User: How does a binder grip a surface where greasy side chains lie among charged ones? The target is a Streptomyces protein with an ATP-dependent DNA ligase family domain, and the binder is an 88-residue minibinder.

Target: MSALWPLPLPVTVMRPAAVPAVPAGGGYQHSIKVDGFRAIAAASAEKLVLHSRSGRDLSAEIPEAAALLRDVLPAGTVLDGEVCAVQDGARMDFAGLLRTAAWRRAHGMAVVYVVLDALALGGQDVRPLPLRQRWTLLGEALQGTPLRPVMATEDREVALQWAADLAPAGVEGIVSRRWDSPYNPRLARAWVKWRRTDTVDAAVLAVLGPPRRPHAVRVLLEGVAVTTSPRLTSVQAAQVARAAAGHLGAVRTRADGTAEHSVTAGLVAEVRATSGRHRTVTFVRLRPPD

Starting binder: NDEFSEENFRNIYKLKKLFFKLFLNLLILLNKDLNPDSTKEEIQKVIRKVEKYLKEFEEILKKVKGKKKEDLRKTLKYFEKEFNHIRQ

A model of the two together, with the target as the first chain:
């Protein structure tokens, strides 16, 4: 009897292909990539199934998500989503999903289900529809429920800003999906993912040392002005000197005798910071201007 | 130029922190709205936080100069829309 579900279970999921950059140009939806368990939620008149990317039942491992979805999903609904654990007032925490429900409760963790896509609504298979239509139907179906679609935008630069700004909250990168694509796992490039590197962008506040051969830059990183270390290489120094030429403002002498010139242009440096209490912020390169 | 001043960069950083707070508190609000054990007072406390952060975001955004302002305005609009949906 195939009438129990609007789709055969387990559902084969879309798997985004890794790419080195968020796609440019139109025709894409860009969403934040959250750190959690991919989970298909399927509701019949009699029960809810919550299965992993590989088809494994997640209901015993994450009973909070199963209970939530059972209470809110109408029969004939199949959703593609991400189960996430959220530390109260702090961040998303993937490791919390690997613990028991009792542990999560004791540690103030909430479990949420972030909706990525709709596969069936009202008993109808919607996978053949383009993403734009599935997204519209999903938005309508989620009205009046506590479920929300993943943060998404058509604006590539806004998406990049979101991924950078939410990295401390556990956002790993961006998934980009073609608006005109059906939900079909055989379409290898309909969904792509870009994962953030271990580097971050920081505004350049000042150049240290001789302006034609700078030793370091001061950058604004996480609200704190920090000086890069180690000393810039010859190539790095030349890049900084060239970009800052004609854009240097007030000069002052630091306590160690080093000249510091403020920068009046909107220079952005890619930097690498070590984790932990003893931070070193290393200059990688200036970002090219747009 | 005001766009490249340290003050402007610091205002943009303040908005990034508010964005982070808005994101996390909206996720918390979704969870508390779903949880039958949540009290009305607990839910209202989170709502007031989100309202405060949206207002602060808007006020600081008025001071921001340069092309980053429009991207930040789109972010504010996104959160206002999401908050209104959750309150409906």
């Amino acid at each position: 009897m195939s009438a129990l579900w609007p789709l055969p279970l387990p559902v084969t999921v879309m798997r985004p292909a890794a790419v080195p950059a968020v796609p440019a140009g139109g025709g894409y939806q860009h969403s934040i990539k959250v750190d959690g368990f991919r989970a298909i939620a399927a509701a019949s008149a009699e029960k809810l199934v919550l299965h992993s990317r590989s088809g494994r039942d997640l209901s015993a491992e994450i009973p909070e998500a199963a209970a939530l979805l059972r209470d809110v999903l109408p029969a004939g609904t199949v959703l593609d989503g991400e189960v996430c654990a959220v530390q109260d007032g702090a961040r998303m925490d993937f490791a919390g999903l690997l613990r028991t429900a009792a542990w999560r409760r004791a540690h103030g963790m909430a479990v949420v289900y972030v909706v990525l896509d709709a596969l069936a609504l009202g008993g109808q298979d919607v996978r053949p529809l383009p993403l734009r239509q599935r997204w519209t139907l999903l938005g309508e179906a989620l009205q009046g429920t506590p479920l929300r679609p993943v943060m998404a935008t058509e604006d590539r630069e806004v998406a990049l800003q979101w991924a950078a700004d939410l990295a401390p909250a556990g956002v790993e990168g961006i998934v980009s999906r073609r608006w005109d694509s059906p939900y079909n796992p055989r379409l290898a490039r309909a969904w792509v993912k870009w994962r953030r590197t271990d580097t971050v962008d920081a505004a350049v506040l000042a150049v240290l040392g001789p302006p034609r051969r700078p030793h370091a830059v001061r950058v604004l990183l996480e609200g704190v002005a920090v000086t890069t270390s180690p000393r810039l290489t010859s190539v790095q120094a030349a890049q900084v000197a060239r970009a800052a030429a004609g854009h240097l403002g007030a000069v002052r002498t630091r306590a160690d005798g080093t000249a510091e010139h403020s920068v009046t242009a909107g220079l952005v440096a890619e930097v690498r910071a070590t984790s932990g209490r003893h931070r070193t912020v290393t200059f990688v390169r200036l970002r090219p201007p747009d | 130029n005001d766009e490249f001043s340290e003050e402007n960069f610091r205002n943009i950083y303040k908005l990034k922190k508010l964005f982070f707070k808005l994101f996390l508190n909206l996720l918390i609000l979704l969870n508390k709205d779903l949880n039958p054990d949540s009290t009305k007072e607990e839910i209202q406390k989170v709502i007031r936080k989100v309202e405060k952060y949206l207002k602060e975001f808007e006020e600081i955004l008025k001071k921001v100069k340069g092309k980053k302002k429009e991207d930040l305005r789109k972010t504010l609009k996104y959160f206002e829309k999401e908050f209104n949906h959750i309150r409906q």

Expert: It has to cover nonpolar target residues such as Met151, Trp162 and Leu166 while accommodating the charges of Asp155, Asp165 and Arg148, mainly using its first and third helices. Every structure and outcome here is computed, not measured.

User: Binder Phe20, in the first helix, rests on target Pro168 and Ala169. Does Phe20 to Lys affect binding at all?

Expert: Yes, it greatly strengthens predicted binding, and this variant becomes the incumbent, the design that further substitutions build on. Lysine keeps both contacts and hydrogen bonds to the backbone of target Ala90. Its carbon chain probably supplies enough packing, while its amine suits a polar edge.

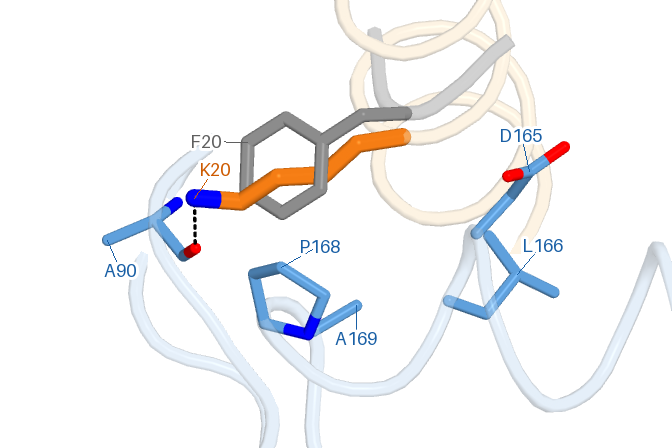
Phe20 (gray) to Lys (orange), with target Ala90, Pro168 and Ala169 in blue. Dashes in these pictures mark polar contacts in a single prediction; the text goes by what most predictions agree on, which may be fewer bonds.

User: Binder Phe23 sits among target Ile32, Met92, Met151, Leu166, Ala169 and Val171. How would Phe23 to Leu fare?

Expert: Likely worse than the incumbent. Leucine reaches only Leu166 of that group, suggesting it is too small for this hydrophobic pocket.

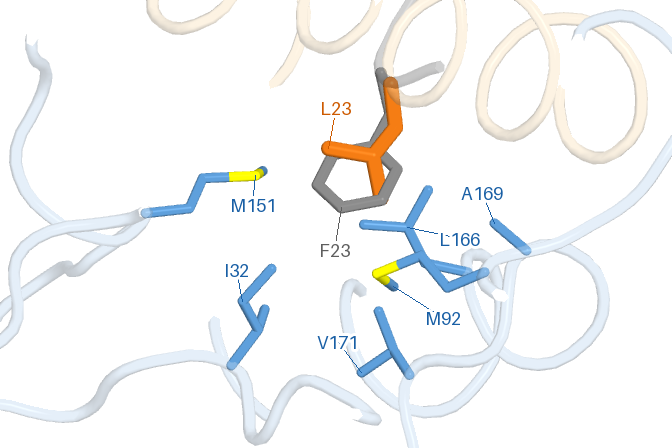
Phe23 to Leu, with target Ile32, Met92, Met151 and Leu166.

User: In the third helix, binder Tyr78 lies against target Met151 and Trp162. True or false: Tyr78 to Thr weakens binding.

Expert: True, predicted binding weakens, so tyrosine stays. Threonine keeps Trp162 but loses Met151; spanning both seems to take a larger side chain.

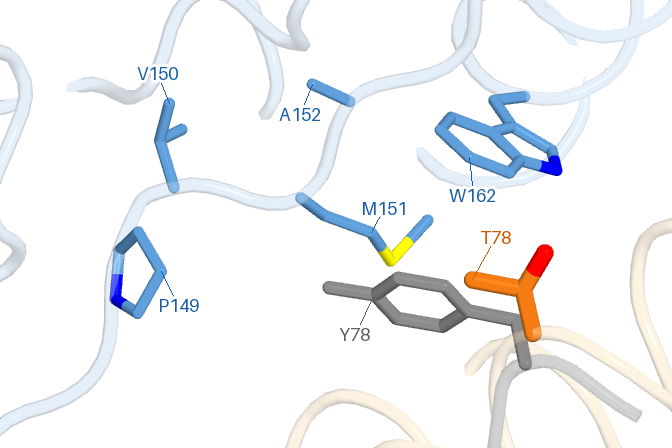
Tyr78 to Thr, with target Met151 and Trp162.

User: Binder Asp71 touches target Val158, close to target Asp155. Does Asp71 to Ile do anything?

Expert: Yes, it strengthens modelled binding and is carried forward. Isoleucine contacts target Val158 and Gln161, probably replacing repulsion between two acids with useful packing.

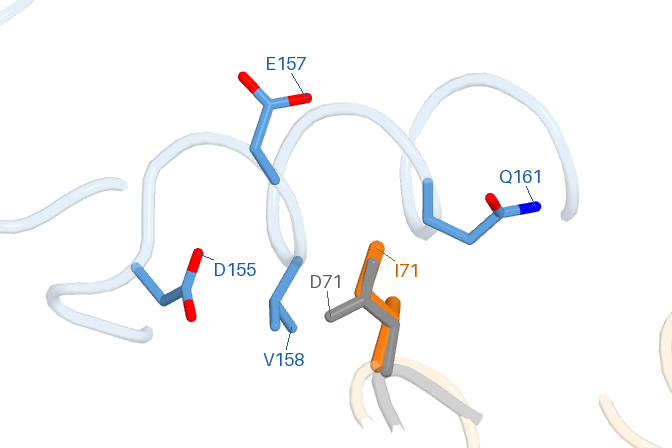
Asp71 to Ile, with target Asp155, Val158 and Gln161.

User: Binder Ile28 leans on target Val86. Were the binder to carry Ile28 to Leu, how would it compare?

Expert: Likely on par with the incumbent, which stays. Leucine only grazes target Ala110, so the lost Val86 contact appears to matter little.

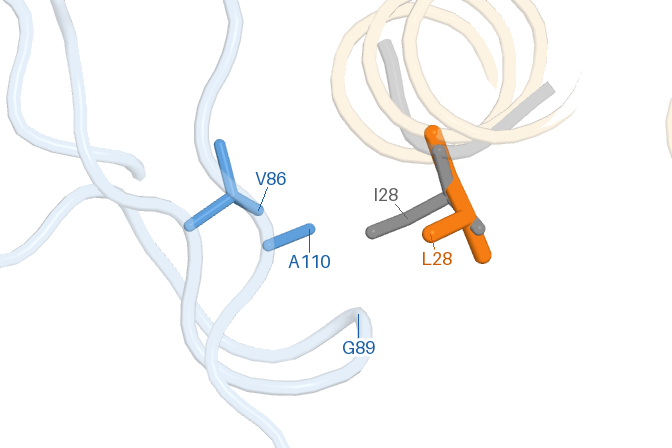
Ile28 to Leu, with target Val86 and Ala110.

User: Binder Leu72 has no consistent contact with the target. True or false: Leu72 to Tyr weakens binding.

Expert: False, the variant is predicted to bind more strongly and becomes the incumbent. Tyrosine hydrogen bonds to target Gln161 and Asp165, and binder Lys68 also gains a bond to Gln161. The longer, polar-tipped side chain apparently reaches partners that leucine cannot use.

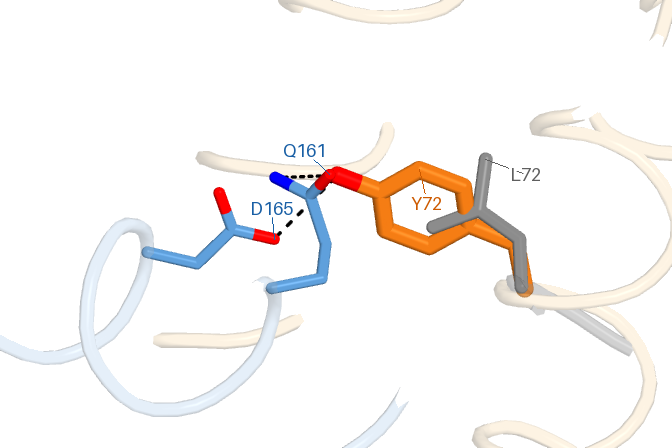
Leu72 to Tyr, with target Gln161 and Asp165.

User: Binder Phe19 contacts target Met151, Trp162, Asp165 and Leu166. Does Phe19 to Tyr make a difference?

Expert: Yes, it weakens predicted binding and is dropped. Tyrosine retains all those neighbours except Met151. The added hydroxyl may be hard to accommodate in a crowded spot.

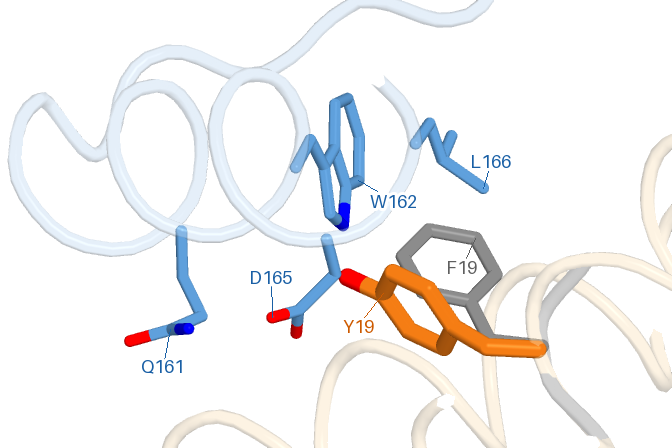
Phe19 to Tyr, with the old binder overlaid on the new pose beside target Trp162, Asp165 and Leu166.

User: Binder Ile28 now just brushes target Val86, Asp88 and Gly89. How would Ile28 to Lys fare?

Expert: Likely level with the incumbent, so isoleucine remains. Lysine forms a salt bridge with Asp88, but competition from water may leave that pairing little net benefit.

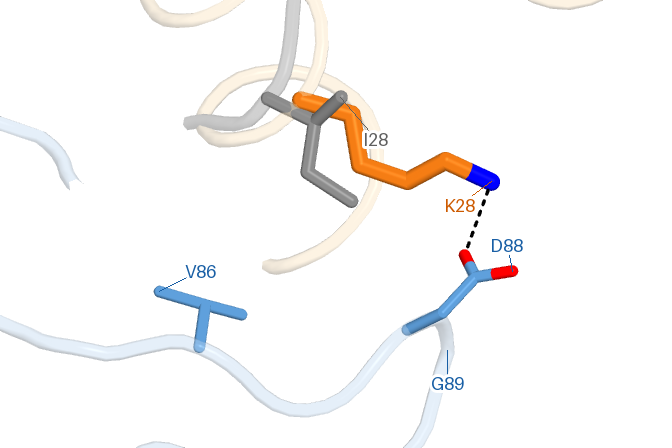
Ile28 to Lys, with target Val86, Asp88 and Gly89.

User: Binder Leu34 meets target Leu68 and Val111. True or false: Leu34 to Ile weakens binding.

Expert: False; computed binding barely shifts, and leucine stays. Isoleucine keeps target Leu68 and trades Val111 for Pro146, plausibly an even exchange of nonpolar contacts.

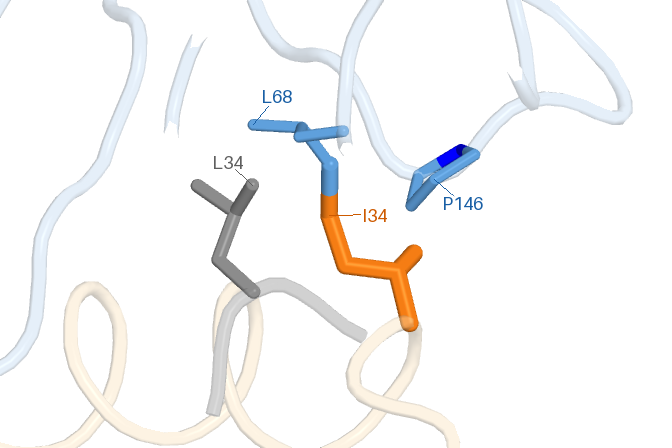
Leu34 to Ile, with the old binder overlaid on the new pose beside target Leu68 and Pro146.

User: The binder's Lys68 hydrogen bonds to target Gln161. Does Lys68 to Tyr change anything?

Expert: Not really; it is predicted to be neutral and is not kept. Tyrosine lies against Gln161 instead, and binder Lys16 gains a salt bridge to target Asp165, perhaps offsetting the lost bond.

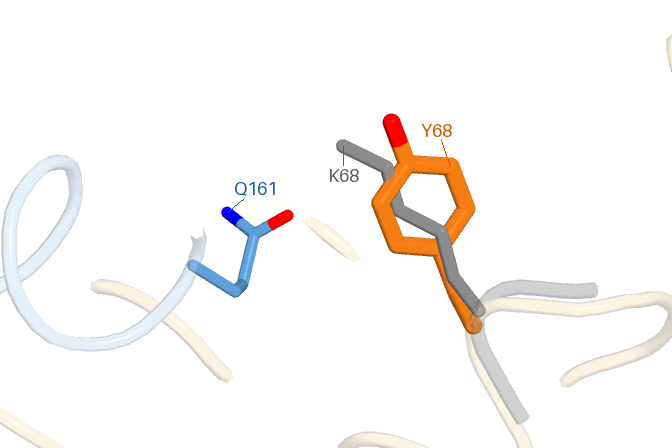
Lys68 to Tyr, with target Gln161.

User: Binder Phe19 still touches target Met151, Trp162, Asp165 and Leu166. How would Phe19 to Thr compare?

Expert: Likely better than the incumbent, which it replaces. Threonine touches only Asp165 and Leu166, so contacts alone do not explain the gain. A smaller residue may ease crowding, which would also fit tyrosine's poorer result.

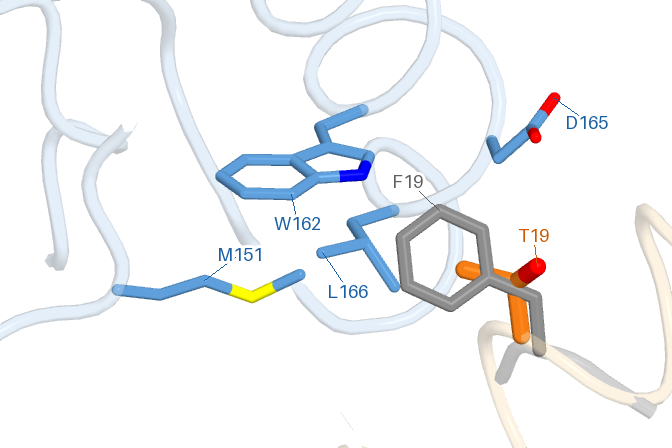
Phe19 to Thr, with target Met151, Trp162, Asp165 and Leu166.

User: Binder Thr19 now sits against target Asp165 and Leu166. True or false: Thr19 to Lys weakens binding.

Expert: True, it is expected to weaken, so threonine stays. Lysine adds a salt bridge to target Asp165, contact with Trp162 and a hydrogen bond to Gln161, but binder Lys68 and Tyr72 both lose their bonds to Gln161. A long side chain here seems to disturb its neighbours.

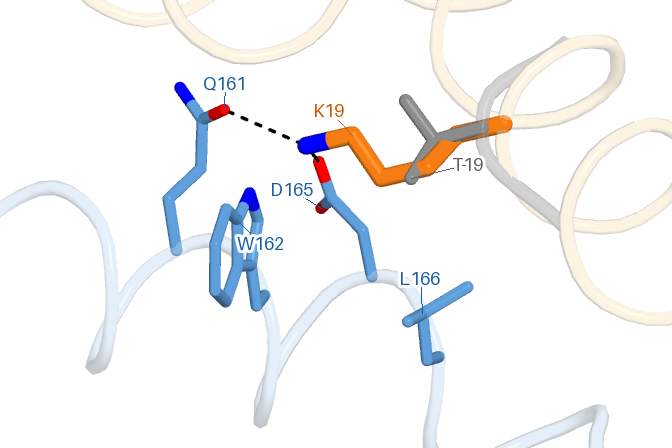
Thr19 to Lys, with target Gln161, Trp162 and Asp165.

User: Binder Asn31 touches target Ala110 and hydrogen bonds to the backbone of Val111. Does Asn31 to Ala matter?

Expert: Not really; modelled binding is similar, and the incumbent stands. Alanine only skims target Ala110, Val111 and Val112, while binder Leu27 gains contact with target Met92. The hydrogen bond appears dispensable.

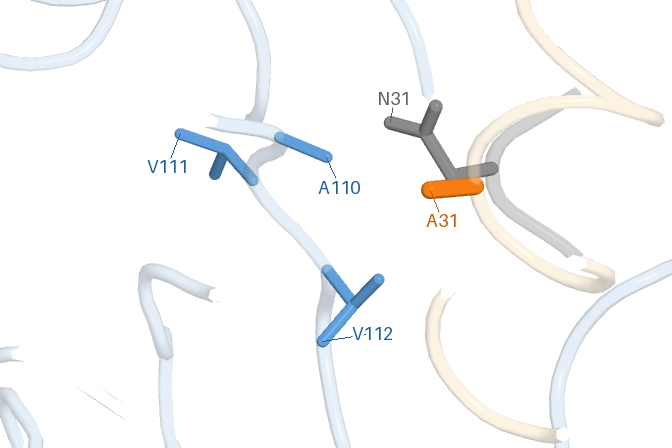
Asn31 to Ala, with target Ala110, Val111 and Val112.

User: Binder Phe23 still occupies the pocket around target Met92, Met151 and Leu166. How would Phe23 to Pro fare?

Expert: Likely worse than the incumbent, so phenylalanine remains. Proline touches only Met151, and binder Thr19, Leu24 and Asn31 lose contacts, though others appear elsewhere. It probably both vacates the pocket and strains the helix.

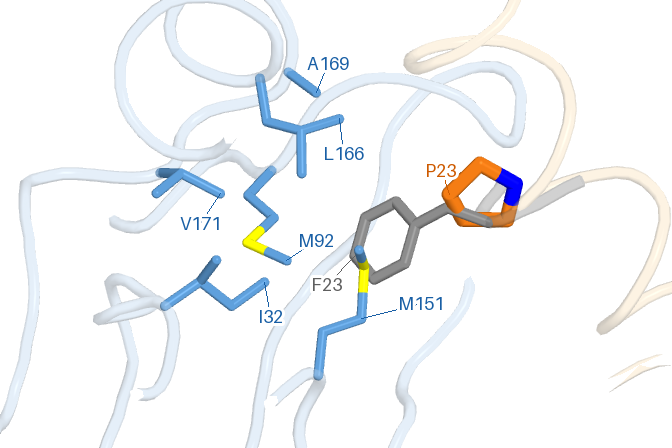
Phe23 to Pro, with target Ile32, Met92, Met151 and Leu166.

User: Binder His85 rests against target Arg148. True or false: His85 to Phe weakens binding.

Expert: False; predicted binding hardly moves, and histidine stays. Phenylalanine keeps Arg148 and adds target Gln143, a polar neighbour that may offer a greasy ring little reward.

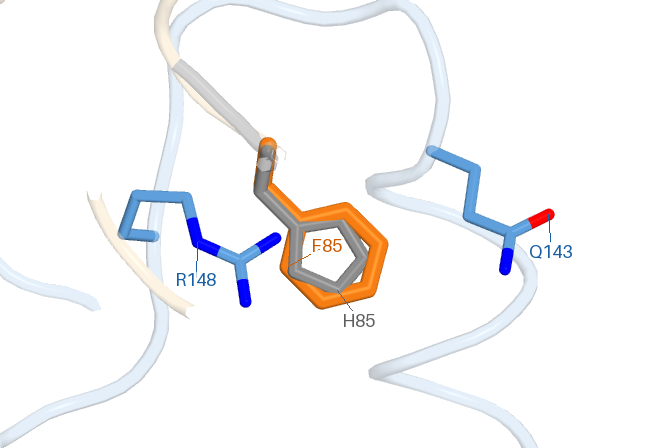
His85 to Phe, with target Gln143 and Arg148.

User: Binder Leu24 covers target Gly89, Ala90, Arg91 and Ala169. Does Leu24 to Val have an effect?

Expert: Not really; it is computed to be neutral, and leucine stays. Valine retains just Gly89 and Ala90, while binder Lys16 gains a salt bridge to target Asp165. Leucine's extra reach seems to count for little.

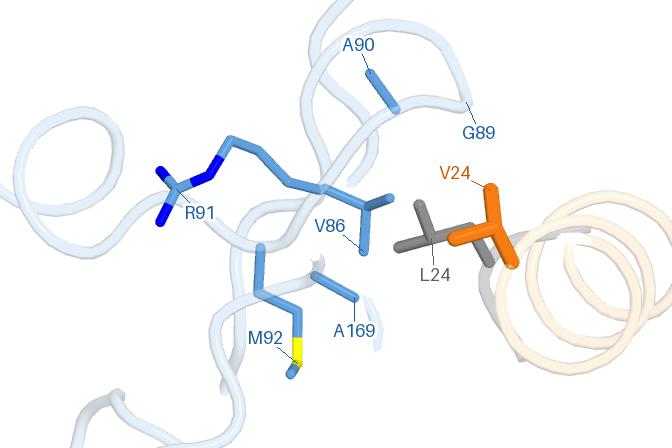
Leu24 to Val, with target Gly89, Ala90, Arg91 and Ala169.

User: Starting from those same leucine contacts, how would Leu24 to Gln fare?

Expert: Likely on par with the incumbent, which stands. Glutamine touches target Ala90 and Ala169 and hydrogen bonds to the Ala90 backbone. Changes elsewhere may cancel out: for example, binder Lys16 pairs with target Asp165, while binder Asn31 loses its bond to target Val111.

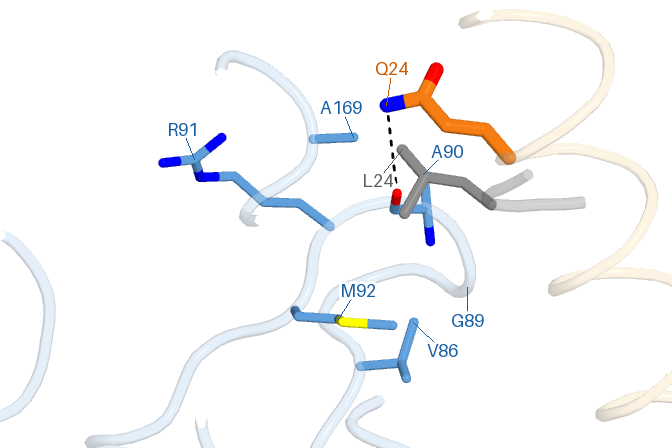
Leu24 to Gln, with target Ala90 and Ala169.

User: Which design comes out best overall?

Expert: The one combining Phe19 to Thr, Phe20 to Lys, Asp71 to Ile and Leu72 to Tyr. It is predicted to bind far better than the start, with a confidently modelled interface.

Final binder: NDEFSEENFRNIYKLKKLTKKLFLNLLILLNKDLNPDSTKEEIQKVIRKVEKYLKEFEEILKKVKGKKKEIYRKTLKYFEKEFNHIRQ

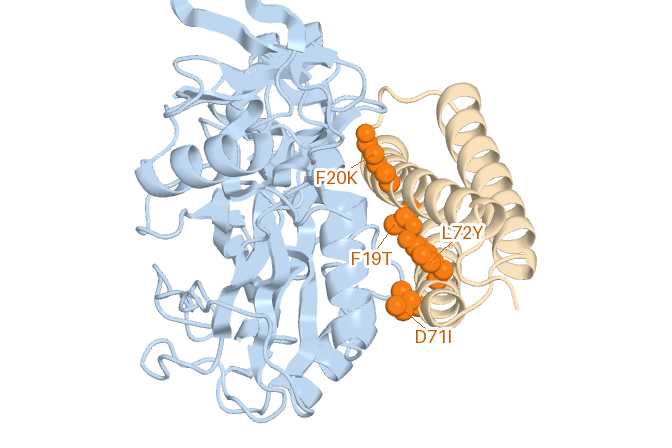
The whole final complex, with the target pale blue, the binder pale orange and the substituted side chains as orange spheres.

User: What does this target want from a binder?

Expert: The predictions favor two aromatic anchors on the binder: Phe23 in the hydrophobic pocket, and Tyr78 across target Met151 and Trp162. Around them, they favor compact threonine at binder position 19, lysine at 20, nonpolar isoleucine at 71, and tyrosine at 72 to hydrogen bond with target Gln161 and Asp165. Binder positions 24, 28, 31, 34, 68 and 85 tolerate the substitutions tried without clear gain.

They disfavor shrinking either anchor, putting proline at 23, placing a bulky or long side chain at 19, and leaving an acid at 71 beside target Asp155. An added salt bridge does not by itself improve predicted binding, especially when it costs neighbouring residues their hydrogen bonds.